Client: My target is a PIN domain-containing protein from Maricaulaceae: MRLLCDTHSYVWYVTEDSSLSPAARAAIDAGDPVVSLATVWEIAIKVGSKNPPIMASVLERIRSKGLADGFALAGIGMEDVVLAGLMPLHHRDPFDRLLIAQAKNGEMPIVSSDRAFDAYGVERIW

My starting antibody Fv is: VH: EVKLQQSGAELARPGTSVKLSCKASGYDFKYYYMQWIKQRPGQGLEWIGAVLAVFSYTRFSQKFKGKATLTADKSSSTAYMQLSSLSSEDSAVYFCARDLATDDLDDSNAFDYWGQGTSVTVSA VL: DIVMTQSQKFMSTSIGDRVSITCKASQNIGNSLAWYQQKPGQSPKLLIYSATNRYTGVPDRFIGSESGTDFTLTISNMQSEDLADYFCQQTGGDPYAFGAGTKLELK

Modelled complex:
Amino acid sequence: MRLLCDTHSYVWYVTEDSSLSPAARAAIDAGDPVVSLATVWEIAIKVGSKNPPIMASVLERIRSKGLADGFALAGIGMEDVVLAGLMPLHHRDPFDRLLIAQAKNGEMPIVSSDRAFDAYGVERIW
Amino acid sequence: EVKLQQSGAELARPGTSVKLSCKASGYDFKYYYMQWIKQRPGQGLEWIGAVLAVFSYTRFSQKFKGKATLTADKSSSTAYMQLSSLSSEDSAVYFCARDLATDDLDDSNAFDYWGQGTSVTVSA
Amino acid sequence: DIVMTQSQKFMSTSIGDRVSITCKASQNIGNSLAWYQQKPGQSPKLLIYSATNRYTGVPDRFIGSESGTDFTLTISNMQSEDLADYFCQQTGGDPYAFGAGTKLELK
């Protein structure tokens, strides 16, 4: 099963952080996890501005070795951008709205701790 | 044990340059910004800029562009700041400092470890 | 540029007192605010990060709080070792900026 990981879920997975729920980790391990190019962009923004050192280490890995084994990278399509722009503003973060749009268009659940995603009718794994 | 060891005091003539160093130990140097801060006697703290060694990326206060050059050597875990065209206004104590590491991905940065400071004196 | 204003340059206090040091940001910085203590001849020491979180090893008498763009460092039971300069710092945007500092003195 393909599942779209948000930024925190990907970072917590690859750094073996206990903040990733056991259910989320099990779903990633058993499924076909996907990371959006929007997530890579969000990581780069955090490195350039806030710089949690963990984000710098994750970005360096992505640039040098790609995503973690088993993860696929999803590009951003026109239909994703259009849907993200037209959807209701239940969630103010444009990165999260784009992820929701990609999950809807790709018919994927989202791995995320953020309950705000539930307002958009996507299946959320946590 | 995280430590930031700065180079010794500098006495310089106007118009010359000095290069200060900050050697880091006890953590993975290349993934943390190294910050540089100026303090003139009896005055507050002034942010100069920062370097992130893993990407050779720098950020600067506009005030210090052209005055300060920031570099880092990953192999020696050492950050450098060169001050050029020195004048009496450059006489100060200069600190290096490391970004705080937290598990909270949304926490703001702060500087948890500071070097001991390097005094630069520009004589007439 | 974001300006951090500490309106009180000096504050006179007594051992055991409750002391509040204020800092105002020129624009919204969220919780991107740190407090530092500096004694003569020493480098600054981190007290509070994210406006309200005490750094490791900082006594619980140091309390950070925020209201909009107004930030406060409170020392609830002032001790002799707390006589120092105190600086706020914003990290919400480049360039990072420090307040001019507040020096605690004995009455």

How does it sit?

Consultant: The heavy chain rests on two helical stretches and their connecting loop, the target's Lys50 to Pro52. Heavy Lys30 pairs with target Glu60, heavy Tyr31 and Phe55 pack nearby, and heavy Asp106 pairs with target Lys46. Structures and outcomes here are computed predictions of the interface, not measurements. Numbering is sequential along each chain, and residues without a heavy or light label are the target's.

Client: Would heavy Phe55 to Tyr with heavy Asp99 to Val be expected to raise or lower binding?

Consultant: Lower it, most likely. Heavy Tyr55 gains a hydrogen bond to Glu60's backbone but leaves Val47. Heavy Val99 packs against Asn51, which the aspartate only grazed. Either swap could be responsible.

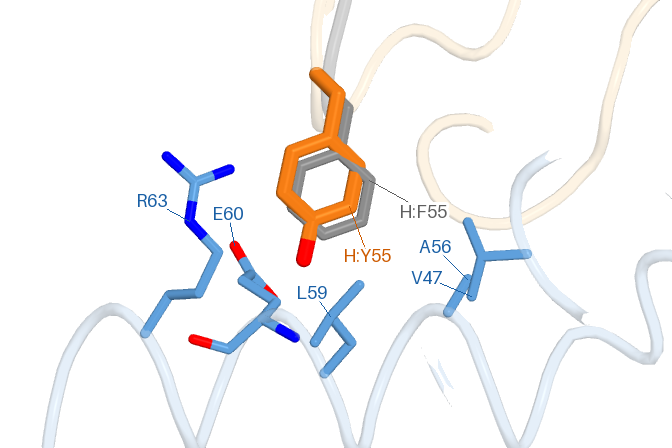
Heavy Phe55 to Tyr near Val47, Leu59, Glu60 and Arg63, with the old side chain gray, the new orange and target residues blue. Each close-up shows one of several predicted models, with close polar atoms joined by dashes; some don't hold up in repeat predictions, and the text doesn't count them.

Client: If I introduce heavy Tyr33 to His and heavy Phe55 to Ile, does predicted binding go down?

Consultant: No, it is predicted to go up, making this mutant the reference. Heavy His33 keeps tyrosine's hydrogen bond to Val47's backbone and adds bonds with Lys50's backbone and Asn51. The smaller polar ring may fit this loop better. Heavy Ile55 gives up most of phenylalanine's packing, and the Lys46 salt bridge disappears.

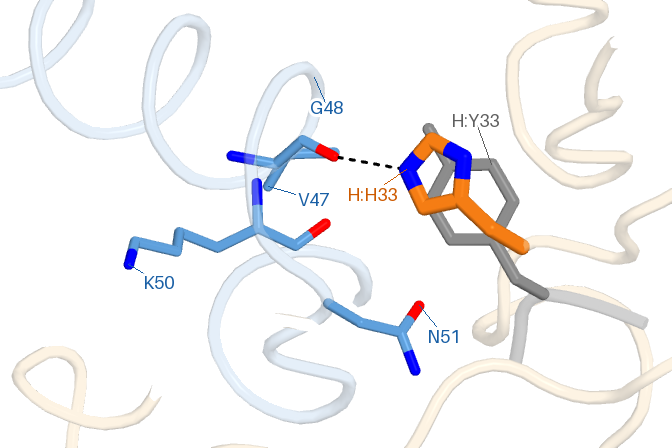
Heavy Tyr33 to His near Val47, Lys50 and Asn51.

Client: Could heavy Asp103 to Asn with heavy Ser108 to Leu cost the binder some of its modelled grip?

Consultant: Yes, the predicted grip loosens sharply. In the reference, heavy Asp103 lies against Ile54 and heavy Ser108 brushes Lys50. The mutant has no reliable placement, so contacts cannot explain the loss.

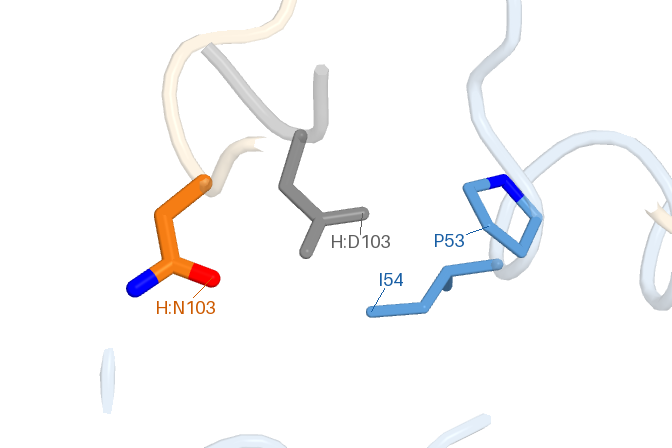
Heavy Asp103 to Asn, overlaid on the reference pose, near Pro53 and Ile54.

Client: Judge heavy Ile55 to Phe with light Ser32 to Asp: does computed binding drop?

Consultant: No, modelled binding climbs, and both swaps enter the reference. The restored ring covers Val47, Leu59 and Glu60, more than isoleucine reached. Light Asp32 forms a salt bridge with positively charged Lys50, where serine had no lasting contact. Both plausibly help.

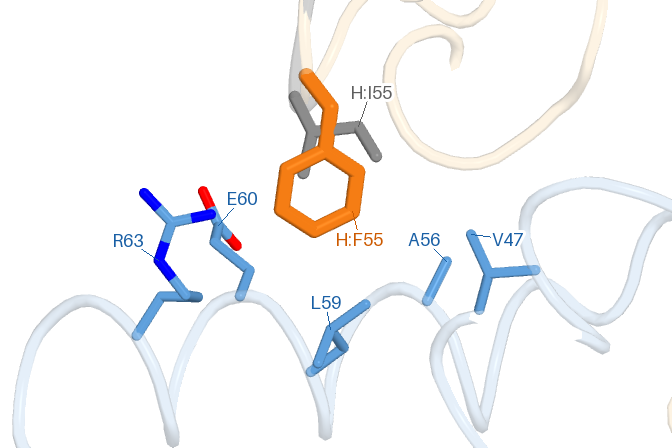
Heavy Ile55 to Phe near Val47, Leu59 and Glu60.

Client: What's the verdict on heavy Tyr57 to Ala with heavy Asp99 to Asn?

Consultant: Unfavorable: weaker predicted binding. Alanine loses tyrosine's packing on Gly48. Heavy Asn99 loses the aspartate's hold on Asn51, and heavy Leu100 and Thr102 also lose hydrogen bonds there. Extra packing by heavy Leu105 apparently cannot compensate.

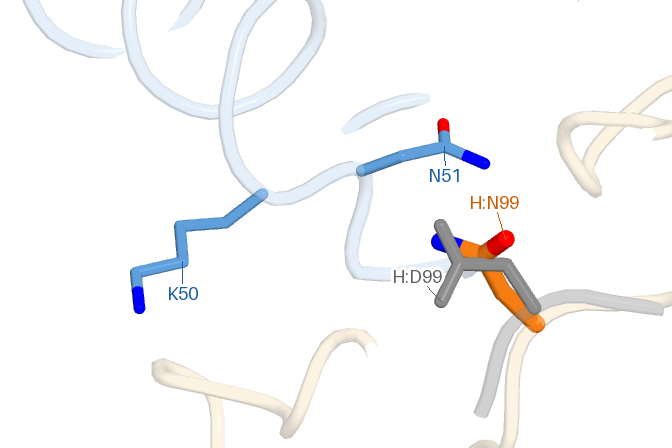
Heavy Asp99 to Asn near Lys50 and Asn51.

Client: Would heavy Leu100 to His with heavy Ala101 to Ser be expected to bind less well than the reference?

Consultant: Yes, less well, by prediction. The backbone bond from heavy position 100 to Asn51 goes, and serine only skims Pro53, where alanine packed. Heavy His33 also loses Lys50 and Asn51, suggesting these contacts depend on one another.

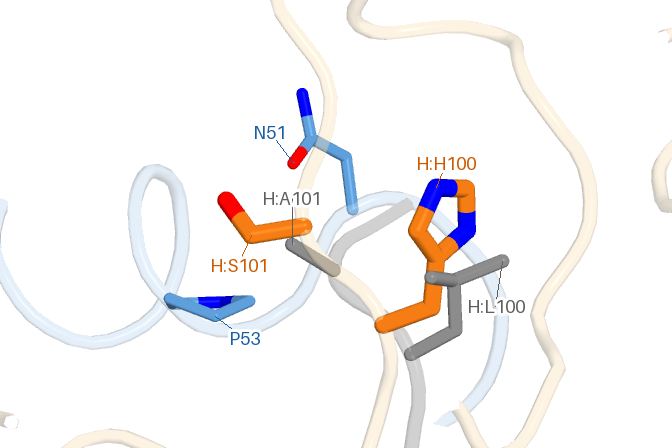
Heavy Leu100 to His and heavy Ala101 to Ser near Asn51 and Pro53.

Client: Is heavy His33 to Tyr with heavy Tyr57 to Leu predicted to raise or lower binding?

Consultant: Lower it, most likely. Heavy Tyr33 only brushes Val47 and Gly48, without histidine's hydrogen bonds, and leucine loses the Gly48 contact. Heavy Asp106 regains Lys46, but heavy Asp99 and Leu100 lose their bonds to Asn51.

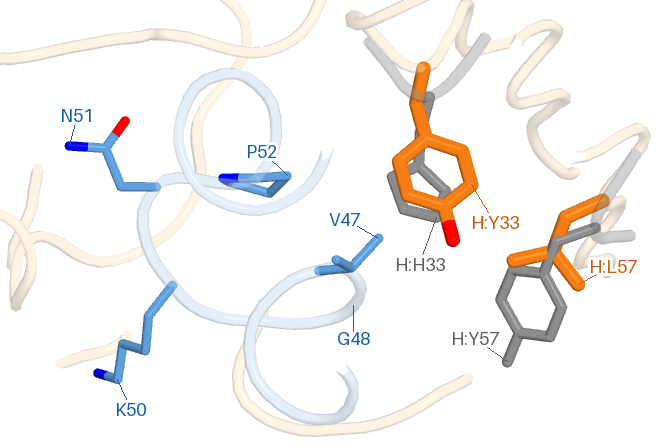
Heavy His33 to Tyr and heavy Tyr57 to Leu near Val47, Gly48 and Asn51.

Client: With heavy Asp99 to Glu and heavy Leu100 to Ala, does modelled binding go down?

Consultant: Yes, it is predicted to drop steeply. Glutamate still touches Asn51, but both positions lose their backbone bonds to it, and heavy Thr102 loses its bonds too. Charge is preserved, so side-chain size may matter in shaping this heavy loop.

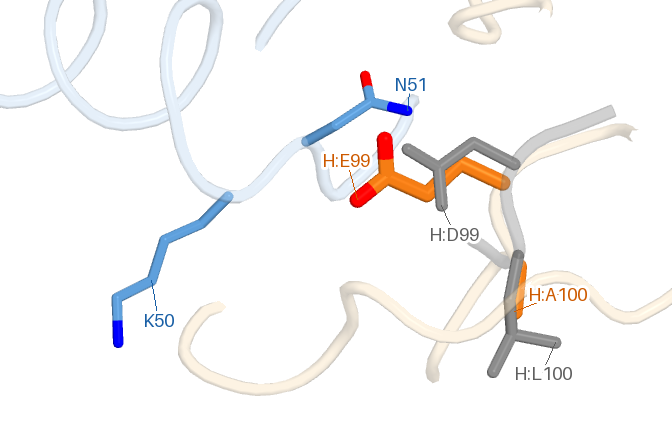
Heavy Asp99 to Glu and heavy Leu100 to Ala near Lys50 and Asn51.

Client: Could heavy Phe55 to Tyr with heavy Thr102 to Tyr weaken the predicted grip?

Consultant: Yes, the modelled grip loosens greatly. Heavy Tyr55 keeps phenylalanine's packing and adds bonds to the Ala56 and Glu60 backbones. Heavy Tyr102, however, loses threonine's hydrogen bonds with Asn51. That looks the likelier cause, though neither swap is isolated.

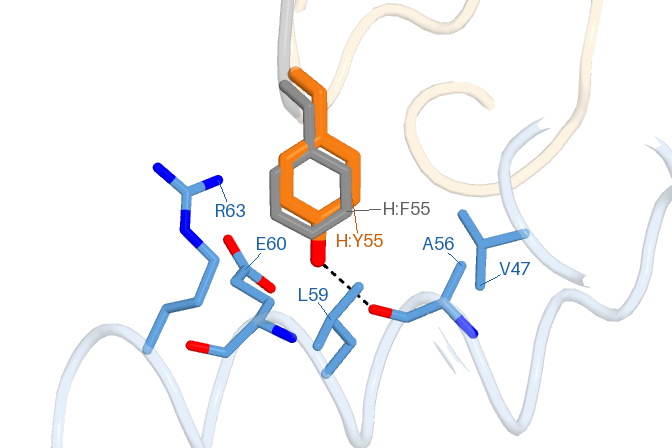
Heavy Phe55 to Tyr near Val47, Ala56, Leu59 and Glu60.

Client: Judge heavy His33 to Asp with heavy Val54 to Lys: does predicted binding drop?

Consultant: Yes, computed binding drops a long way, and no dependable pose emerges. Histidine bonded to the target loop and valine packed on Glu60. Aspartate may suit backbone carbonyls poorly, but that is conjecture.

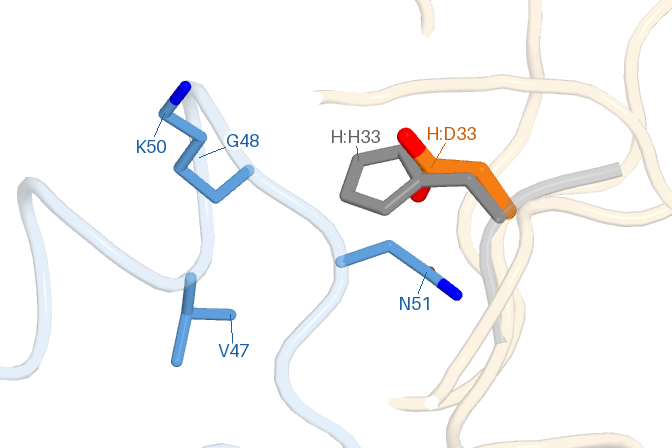
Heavy His33 to Asp, overlaid on the reference pose, near Val47, Lys50 and Asn51.

Client: What's the verdict on heavy His33 to Phe with heavy Tyr57 to Phe?

Consultant: Unfavorable: much weaker predicted binding. Heavy Phe33 rests on Val47, but its ring cannot make histidine's hydrogen bonds. Heavy Phe57 leaves Gly48, the binder shifts, and heavy Lys30 loses its salt bridge with Glu60.

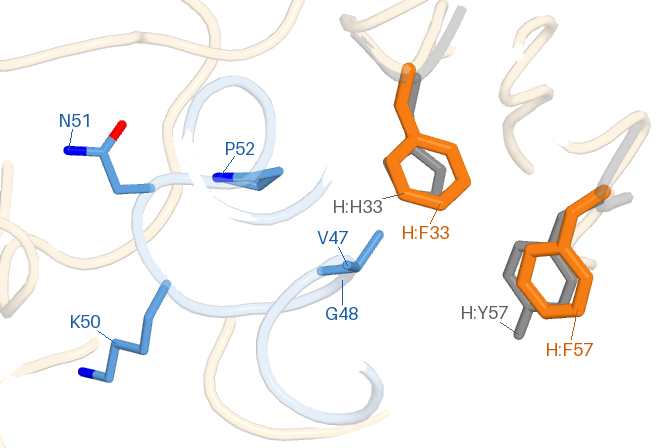
Heavy His33 to Phe and heavy Tyr57 to Phe near Val47, Gly48 and Asn51.

Client: Would heavy Tyr32 to Trp with heavy His33 to Tyr be predicted to bind less well?

Consultant: Yes, far less well in the model. Tryptophan meets Pro53 as tyrosine did. Heavy Tyr33 bonds to Val47's backbone but not to Lys50 or Asn51, and heavy Asp99, Leu100 and Thr102 lose backbone bonds to Asn51. Regaining the Lys46 salt bridge again seems insufficient.

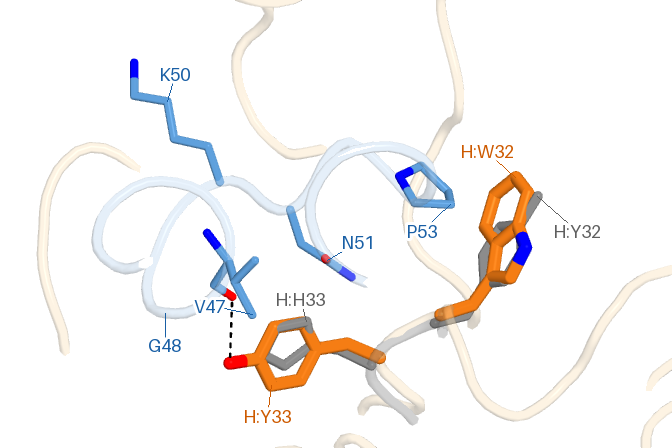
Heavy Tyr32 to Trp and heavy His33 to Tyr near Val47, Asn51 and Pro53.

Client: Would heavy Tyr31 to Asp with heavy Asp103 to Glu be expected to raise or lower binding?

Consultant: Lower it considerably, most likely. Heavy Tyr31 spans Pro53, Ala56, Ser57 and Glu60, bonding to the last, while heavy Asp103 bonds to Ile54's backbone. The mutant's placement is too uncertain to show what replaces them.

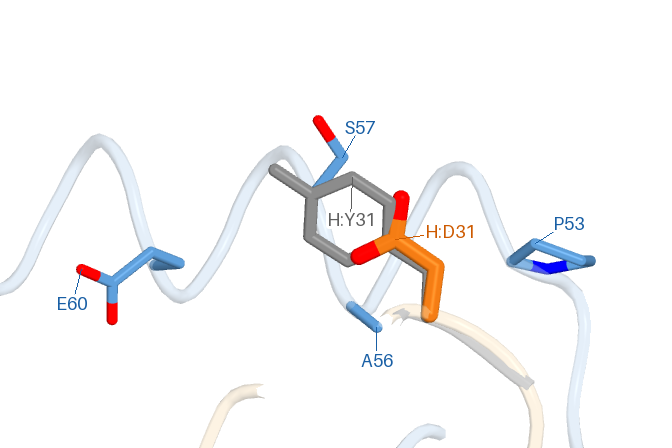
Heavy Tyr31 to Asp near Pro53, Ala56, Ser57 and Glu60.

Client: If I introduce heavy Tyr31 to Asp and light Asp32 to Thr, does computed binding go down?

Consultant: Yes, predicted binding falls sharply, again without a trustworthy pose. Threonine lacks the charge that paired with Lys50. Heavy Asp31 removes a broad ring and could repel Glu60, which would fit both mutants carrying it.

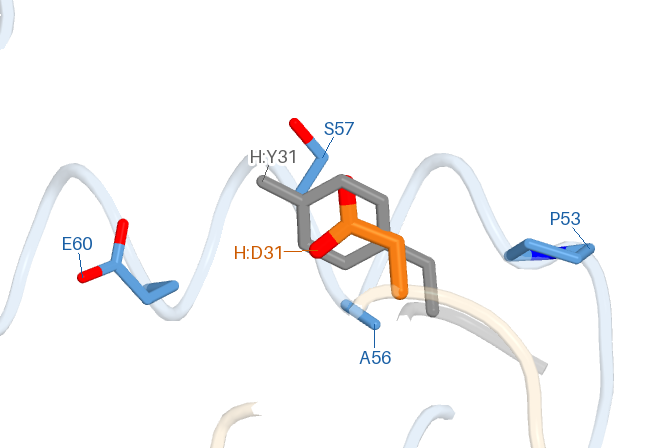
Heavy Tyr31 to Asp near Pro53, Ala56, Ser57 and Glu60.

Client: Which design comes out best?

Consultant: The one differing from the start by heavy Tyr33 to His and light Ser32 to Asp. It is predicted to bind far better, with moderate confidence in its interface: VH: EVKLQQSGAELARPGTSVKLSCKASGYDFKYYHMQWIKQRPGQGLEWIGAVLAVFSYTRFSQKFKGKATLTADKSSSTAYMQLSSLSSEDSAVYFCARDLATDDLDDSNAFDYWGQGTSVTVSA VL: DIVMTQSQKFMSTSIGDRVSITCKASQNIGNDLAWYQQKPGQSPKLLIYSATNRYTGVPDRFIGSESGTDFTLTISNMQSEDLADYFCQQTGGDPYAFGAGTKLELK

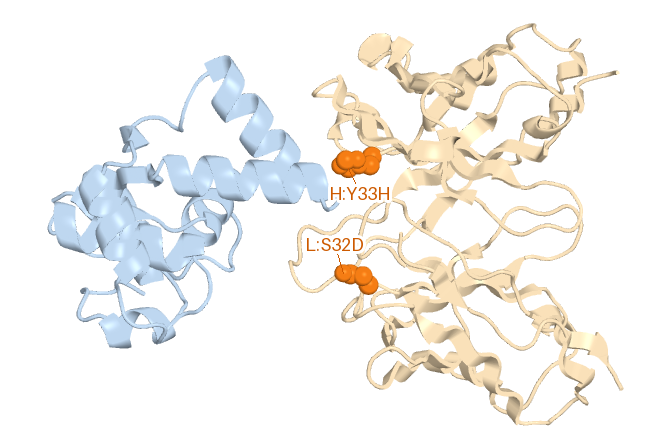
The whole final complex, target pale blue and binder pale orange, with side chains that differ from the start as orange spheres.

Client: What does this target want?

Consultant: The predictions favor hydrogen bonds around its Lys50 and Asn51 loop, from a compact polar ring at heavy 33 and from heavy Asp99, Leu100 and Thr102. They favor an acid at light 32 for Lys50, and heavy Lys30 for Glu60. Packing comes from heavy Tyr31 along the helix, heavy Phe55 on Val47 and Leu59, and heavy Tyr57 on Gly48.

Swaps come in pairs, so individual blame is uncertain. Still, the predictions argue against larger rings or an acid at heavy 33, an acid at heavy 31, and even conservative changes across heavy 99 to 103.